# Designing a minibinder against a bacterial PIN domain

A phenylalanine projects from a helix of our target, a bacterial PIN domain-containing protein, and the binder gathers around its ring. Beside it runs a stretch rich in acidic residues.

Target sequence: MRFLIDTHTFLWFVNDSSQLSDTARFILESEVDLWISSASLWEIAIKVSVKKLTLPQPFDLFITNQLELNEIETLYPSILHLNSLSELTFHHRDPFDRLIIAQAIVENVPIISTDSWFDTYAIQRIW

Starting binder, 89 residues: QTEEERRALARREALVALDEYRPVYRALRASVKARGGGPKTEADRAAERRLLYLLGRLSEHARVGFDPDIHDMFMEAAKARLERLMAIN

Predicted complex (target, then binder):
Amino acid sequence: MRFLIDTHTFLWFVNDSSQLSDTARFILESEVDLWISSASLWEIAIKVSVKKLTLPQPFDLFITNQLELNEIETLYPSILHLNSLSELTFHHRDPFDRLIIAQAIVENVPIISTDSWFDTYAIQRIW
Amino acid sequence: QTEEERRALARREALVALDEYRPVYRALRASVKARGGGPKTEADRAAERRLLYLLGRLSEHARVGFDPDIHDMFMEAAKARLERLMAIN
């Protein structure tokens, strides 16, 4: 079984943030198989470029090091993911989160996220 | 001691066990990569035994501290990952 993490979960995990729930921390620290969507990496890059997020290293070095250290695999959008996104009911408005939701549906994997709006979709949210 | 206090203690105990599990797992993973297909060392076998023990301890605490569905997902995921790592010669 594999777990998909959203953007906030990734950033809180790599920063050892107390904002992780006990459940999220327990799963993330137990060396299970993790996916991060390329949508989350794209969102981080945008936030850095517009100065809404500061990283301790340049983006490419930071992301490469954290994905390798924590053995997090990047999930790129497939045609099936994008088809699911195109049919996704409009409950959640954030385009990055909508792709992440579509990927979780297609891959039938739980998502680790504090965002309760994900519960409006047929996915399992863990927090 | 209330039921919620017991569950909270169990959650803390599970997280404490993870503080040992994670570095031992990562040390074994590094050794597996460095061996490049070579035979297991005694240190590797000792790490494997320790990880299996710790995984059992994690399960005992997590069964009390977390939702049964979370416990079941954890055990399936963590055991499968550890077994894959241990299967590498």

The phenylalanine is target F26, and the acidic stretch includes target E29, E31, D33 and E71. The binder faces them mainly with helices 1 and 3. Each round makes one or more changes to the incumbent, the best design so far. All structures and outcomes here are computed predictions, and experiments might show otherwise.

## Round 1: R81K

In the R81K variant, predicted recognition of the target is greatly improved over the starting design. On binder helix 3, R81 hydrogen bonds to the backbone of target E31 and V32 and forms salt bridges with D33 and E71. Lysine keeps the V32 contacts and the E71 bridge but gives up E31 and D33. Elsewhere, binder R26 gains packing against target L69, and binder R29 loses its bridge to target E31.

A shorter list of contacts does not explain so large a gain, though the smaller charged group may fit more easily. R81K is carried forward.

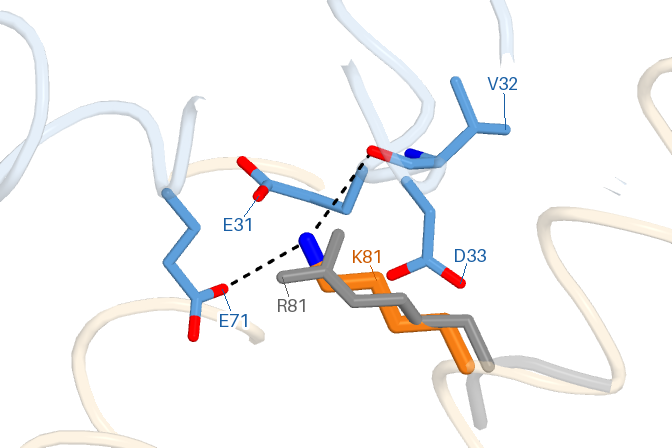
R81K beside target E31, V32, D33 and E71, with the old side chain gray, the new one orange and target residues blue. In every panel, a dashed line is a polar contact in that particular model; only those that persist from model to model count as bonds in the text.

## Round 2: K81L

The binding prediction for K81L is a large loss. The variant cannot be placed reliably on the target, so we have no new contacts to read. Leucine's side chain can neither donate a hydrogen bond to target V32 nor pair with E71, which suggests that the charged tip of lysine matters. K81 stays.

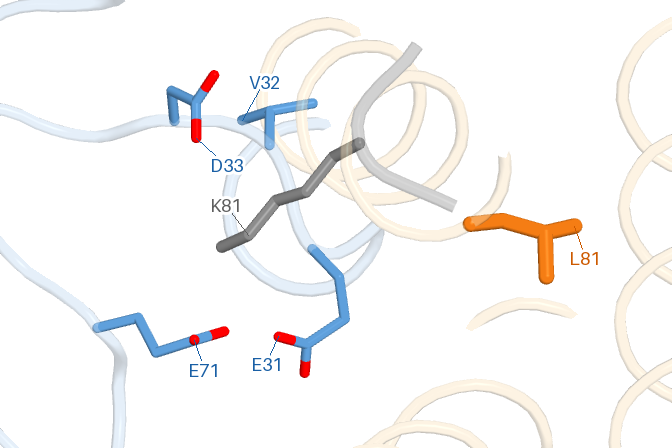
K81L laid onto the incumbent's pose, near target E31, V32, D33 and E71.

## Round 3: V16A

Assessed for binding, the V16A variant is predicted to hold the target about as strongly as the incumbent. Position 16 is on binder helix 1, but neither valine nor alanine makes lasting contact with the target, so trimming it plausibly costs nothing. The incumbent keeps V16.

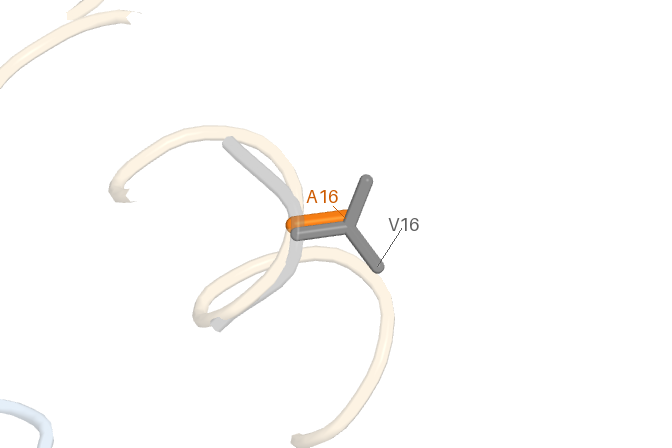
V16A, with no target residue near enough to draw.

## Round 4: R26M

R26M weakens predicted binding. From helix 1, binder R26 forms a salt bridge with target E31, hydrogen bonds to N70 and the L69 backbone, and rests against E31 and L69. Methionine retains only the L69 packing. Binder K81 picks up a bridge to target E31, but this apparently cannot replace the polar network. R26 stays.

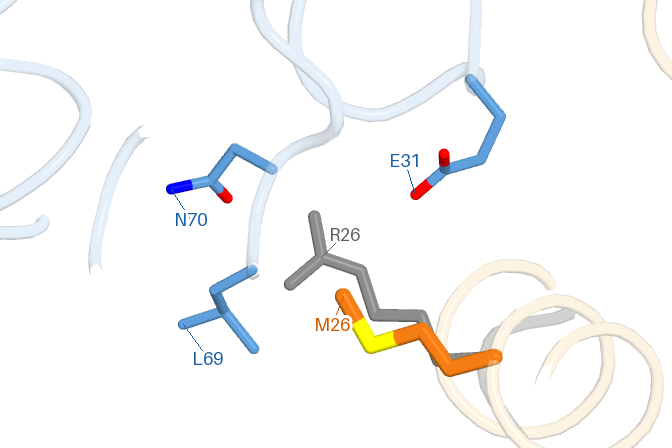
R26M with target E31, L69 and N70.

## Round 5: A78H+K81F

For A78H+K81F, the computed verdict is strongly detrimental. In the incumbent, binder A78 on helix 3 only grazes target S30, E31 and V32, a turn away from binder K81. No dependable bound arrangement emerges for the variant. Histidine may crowd the target loop, and phenylalanine removes the charge as leucine does in round 2, but we cannot divide the blame. Neither change is kept.

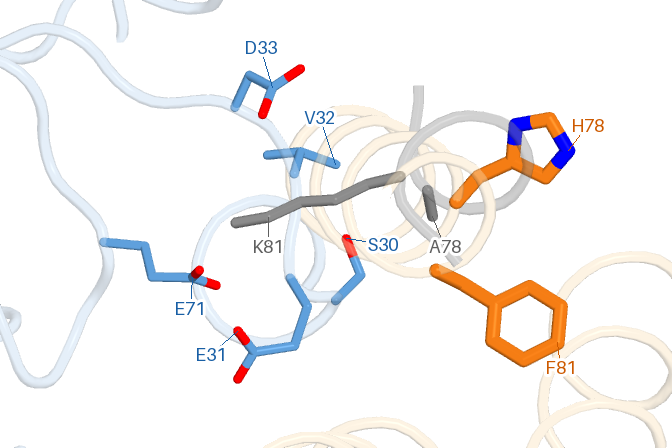
A78H+K81F superimposed on the incumbent's pose, with target S30, E31, V32, D33 and E71.

## Round 6: D44E

In the D44E variant, modelled recognition is about equal to the incumbent's. This change on binder helix 2 keeps the negative charge and adds a methylene, and neither side chain steadily engages the target. D44 remains.

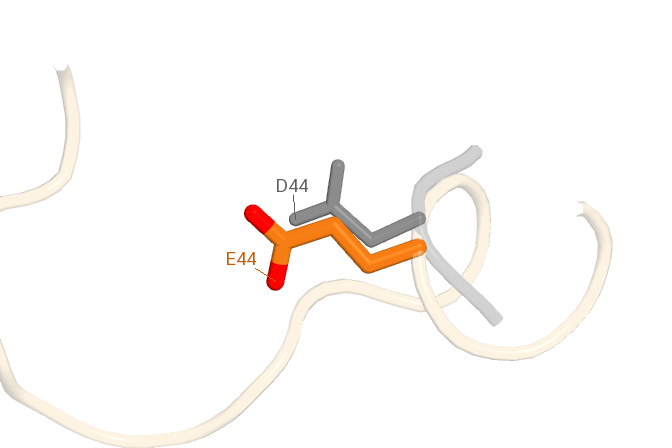
D44E, with no target residue within drawing range.

## Round 7: R84I

The predicted binding call for R84I is a large loss. Binder R84, late in helix 3, forms a salt bridge with target D33, whereas isoleucine finds no steady partner. Other contacts shift both ways: binder K81, for example, gains a hydrogen bond to the target E31 backbone but stops packing against V32.

Recall that position 81 gives up target D33 in round 1. Removing R84 probably leaves that acid unpaired, so even a peripheral bridge may count heavily. R84 stays.

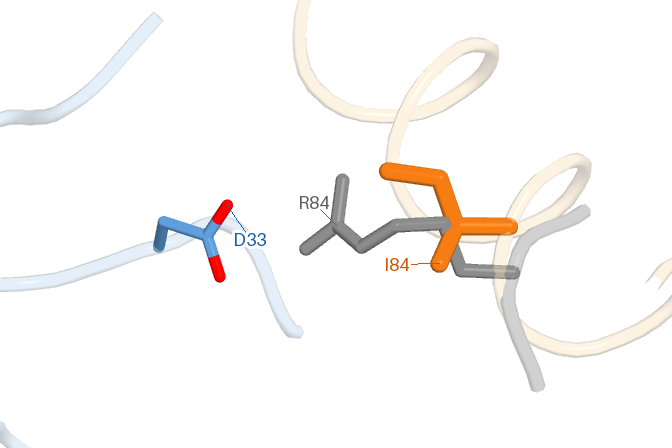
R84I opposite target D33.

## Round 8: R26D

The R26D variant is expected to bind far less strongly than the incumbent. Aspartate loses arginine's contacts with target E31, L69 and N70 and sets a negative charge next to E31. The binder's neighbouring R22 and R29 also lose their hydrogen bonds, to target N70 and L69 respectively.

Compare round 4: removing the charge hurts, and reversing it hurts more, as repulsion would imply. The change is dropped.

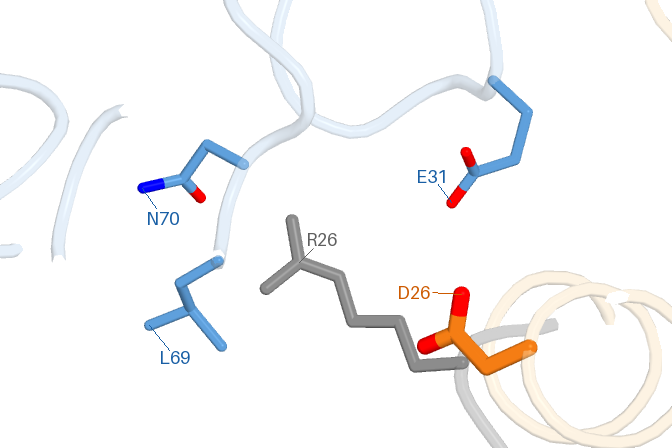
R26D with target E31, L69 and N70.

## Round 9: R22M+R29L

R22M+R29L sharply weakens modelled binding. Both positions lie on binder helix 1. In the incumbent, R22 touches target F13, bridges to E29 and hydrogen bonds to N70, while R29 pairs with target E71 and bonds to the L69 backbone.

The variant has no trustworthy placement. Nonpolar side chains presumably suit this acidic surface poorly, although the pair does not tell us which arginine matters more. Both arginines stay.

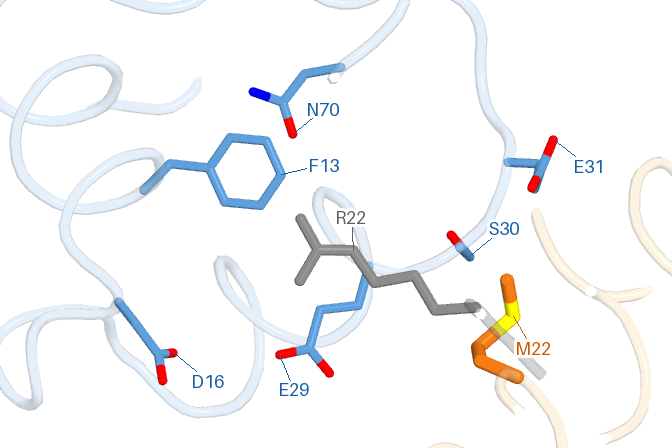
R22M among target F13, D16, E29, S30, E31 and N70.

## Round 10: A14Y+L18K

The predicted verdict on A14Y+L18K is severely detrimental. On binder helix 1, A14 sits against target F26, and L18 lies across target F26, E29 and S30. How the variant would dock is uncertain. Tyrosine may be too bulky, or lysine may bury a charge beside the ring, and either could account for the result. The incumbent stands.

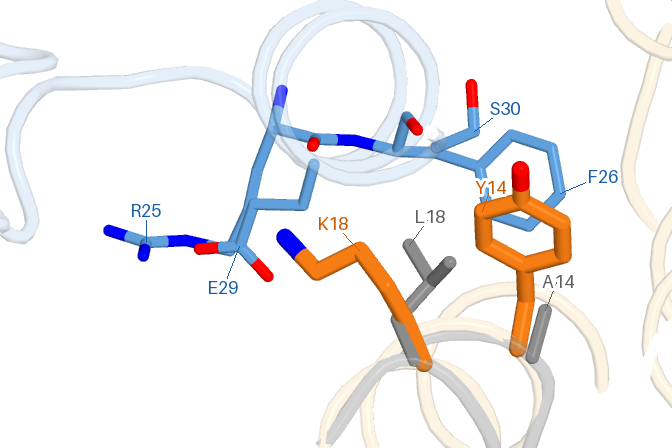
A14Y+L18K laid onto the incumbent's pose, with target R25, F26, E29 and S30.

## Round 11: F66L

With F66L, computed recognition is poorer than in the incumbent. Binder F66, in the loop between helices 2 and 3, spans target D22, T23 and F26. Leucine reaches only F26. Hydrophobicity alone seems insufficient here, since the broad ring covers more of the target helix. F66 is retained.

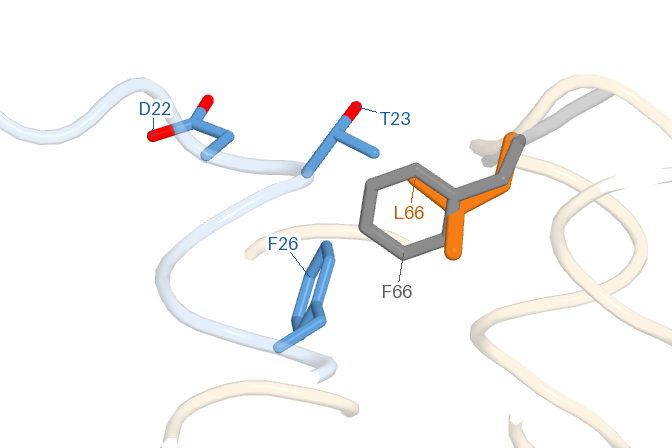
F66L against target D22, T23 and F26.

## Round 12: L15F+L58I

The binding prediction for L15F+L58I is a gain. On binder helix 1, F15 meets target D22, R25 and F26, just as leucine does. On helix 2, I58 likewise keeps the contact with target F26. Farther off, binder R22 shifts its packing from target F13 to E31, and binder R26 stops packing against target L69.

The partners of the changed residues are the same, so they do not explain the gain. A snugger fit around target F26 is plausible, but neither change can be credited alone. Both are carried forward.

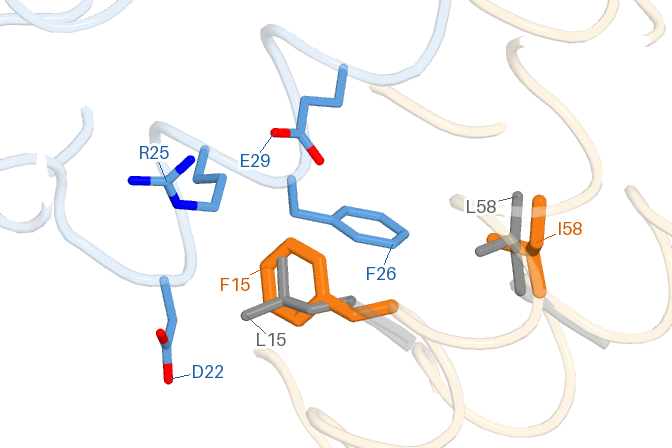
L15F+L58I with target D22, R25, F26 and E29.

## Round 13: D69E

Assessed against the target, D69E is predicted to bind about as strongly as the incumbent. Neither acid at this position on binder helix 3 holds a persistent target contact, much as in round 6. D69 stays.

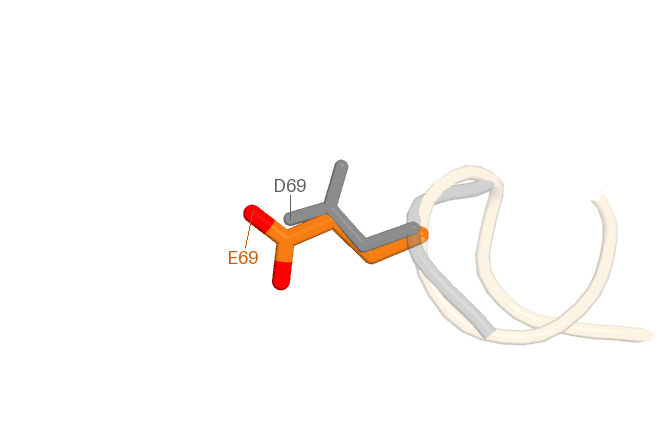
D69E, with no target residue close enough to appear.

## Round 14: A14F+R29F

A14F+R29F greatly weakens predicted binding. Binder A14 now only brushes target F26, while binder R29 still engages target E71 and the L69 backbone. The variant yields no reliable complex. It combines two earlier suspects, bulk at position 14 and lost charge at 29, and again isolates neither. Both changes are discarded.

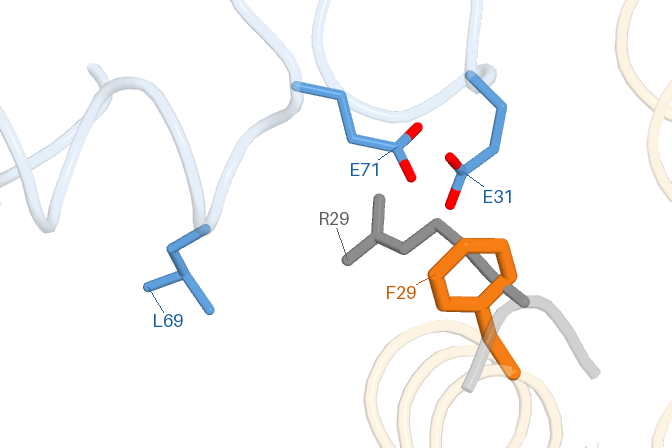
R29F near target E31, L69 and E71.

## Round 15: I58D

For I58D, the modelled verdict is detrimental. Binder I58 leans on target F26, whereas aspartate makes no stable contact, and binder M73 also slips off target I126. A short, charged side chain is probably a poor companion for a nonpolar ring that both leucine and isoleucine can reach. I58 stays.

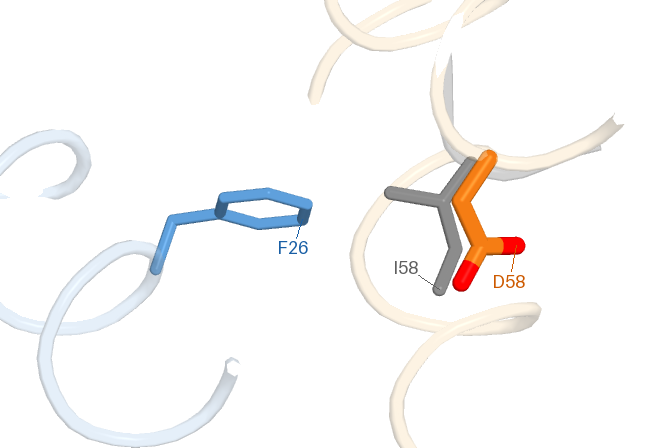
I58D beside target F26.

## Round 16: F74V

In the F74V variant, predicted recognition is improved over the incumbent. On binder helix 3, F74 contacts target F26 and S30, while valine contacts F26 and I27. Binder M75 now reaches target F26, and binder A78 settles against target S30. In exchange, binder L18 leaves target F26, and binder R22 and R26 lose packing against target E31.

The smaller side chain may let helix 3 sit closer, bringing its neighbours into play. F74V is kept.

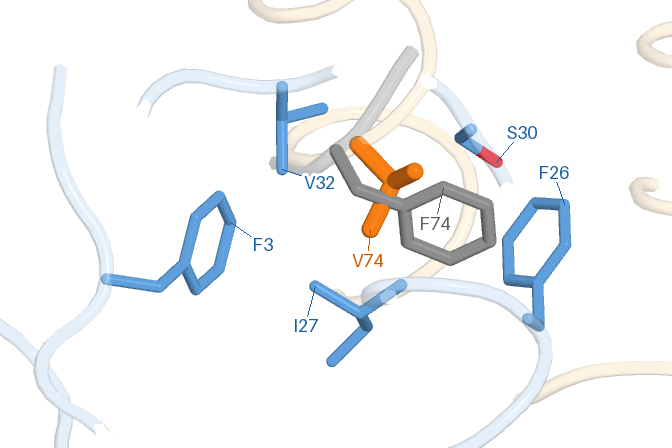
F74V with target F3, F26, I27, S30 and V32.

## What this target wants

The best design overall is L15F+L58I+F74V+R81K. It is predicted to bind far better than the start, and its interface is modelled with confidence.

Final sequence: QTEEERRALARREAFVALDEYRPVYRALRASVKARGGGPKTEADRAAERRLLYLLGRISEHARVGFDPDIHDMVMEAAKAKLERLMAIN

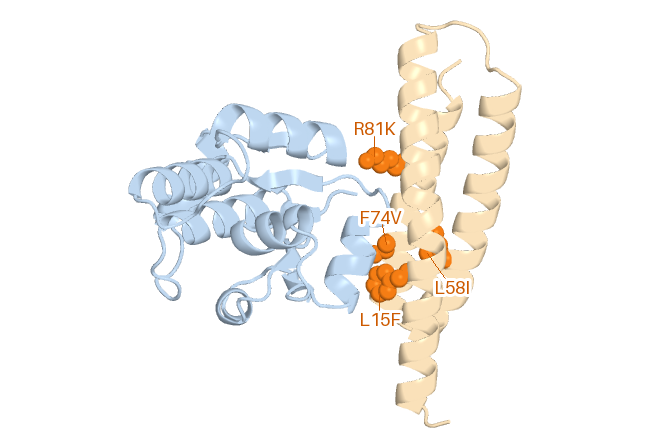
The whole final complex, with the target pale blue, the binder pale orange and the side chains that differ from the start as orange spheres.

Around target F26, the predictions favor a closely fitted hydrophobic surround. On the binder, that means phenylalanine over leucine at 66, valine over phenylalanine at 74, and F15 together with I58. They disfavor aspartate at 58. Aromatic residues at 14 and lysine at 18 also call for caution, though they appear only in paired changes.

Along the acidic stretch, the predictions favor positive side chains that can donate hydrogen bonds. Binder R26 serves target E31, L69 and N70, binder K81 serves target V32 and E71, and binder R84 serves target D33. At 81, lysine is preferred to arginine. Binder R22 and R29 also look worth keeping, on the evidence of paired changes. Nonpolar replacements in this region fare poorly, as does an acid facing target E31. Conservative changes at binder positions 16, 44 and 69, which lack steady target contacts, make little predicted difference.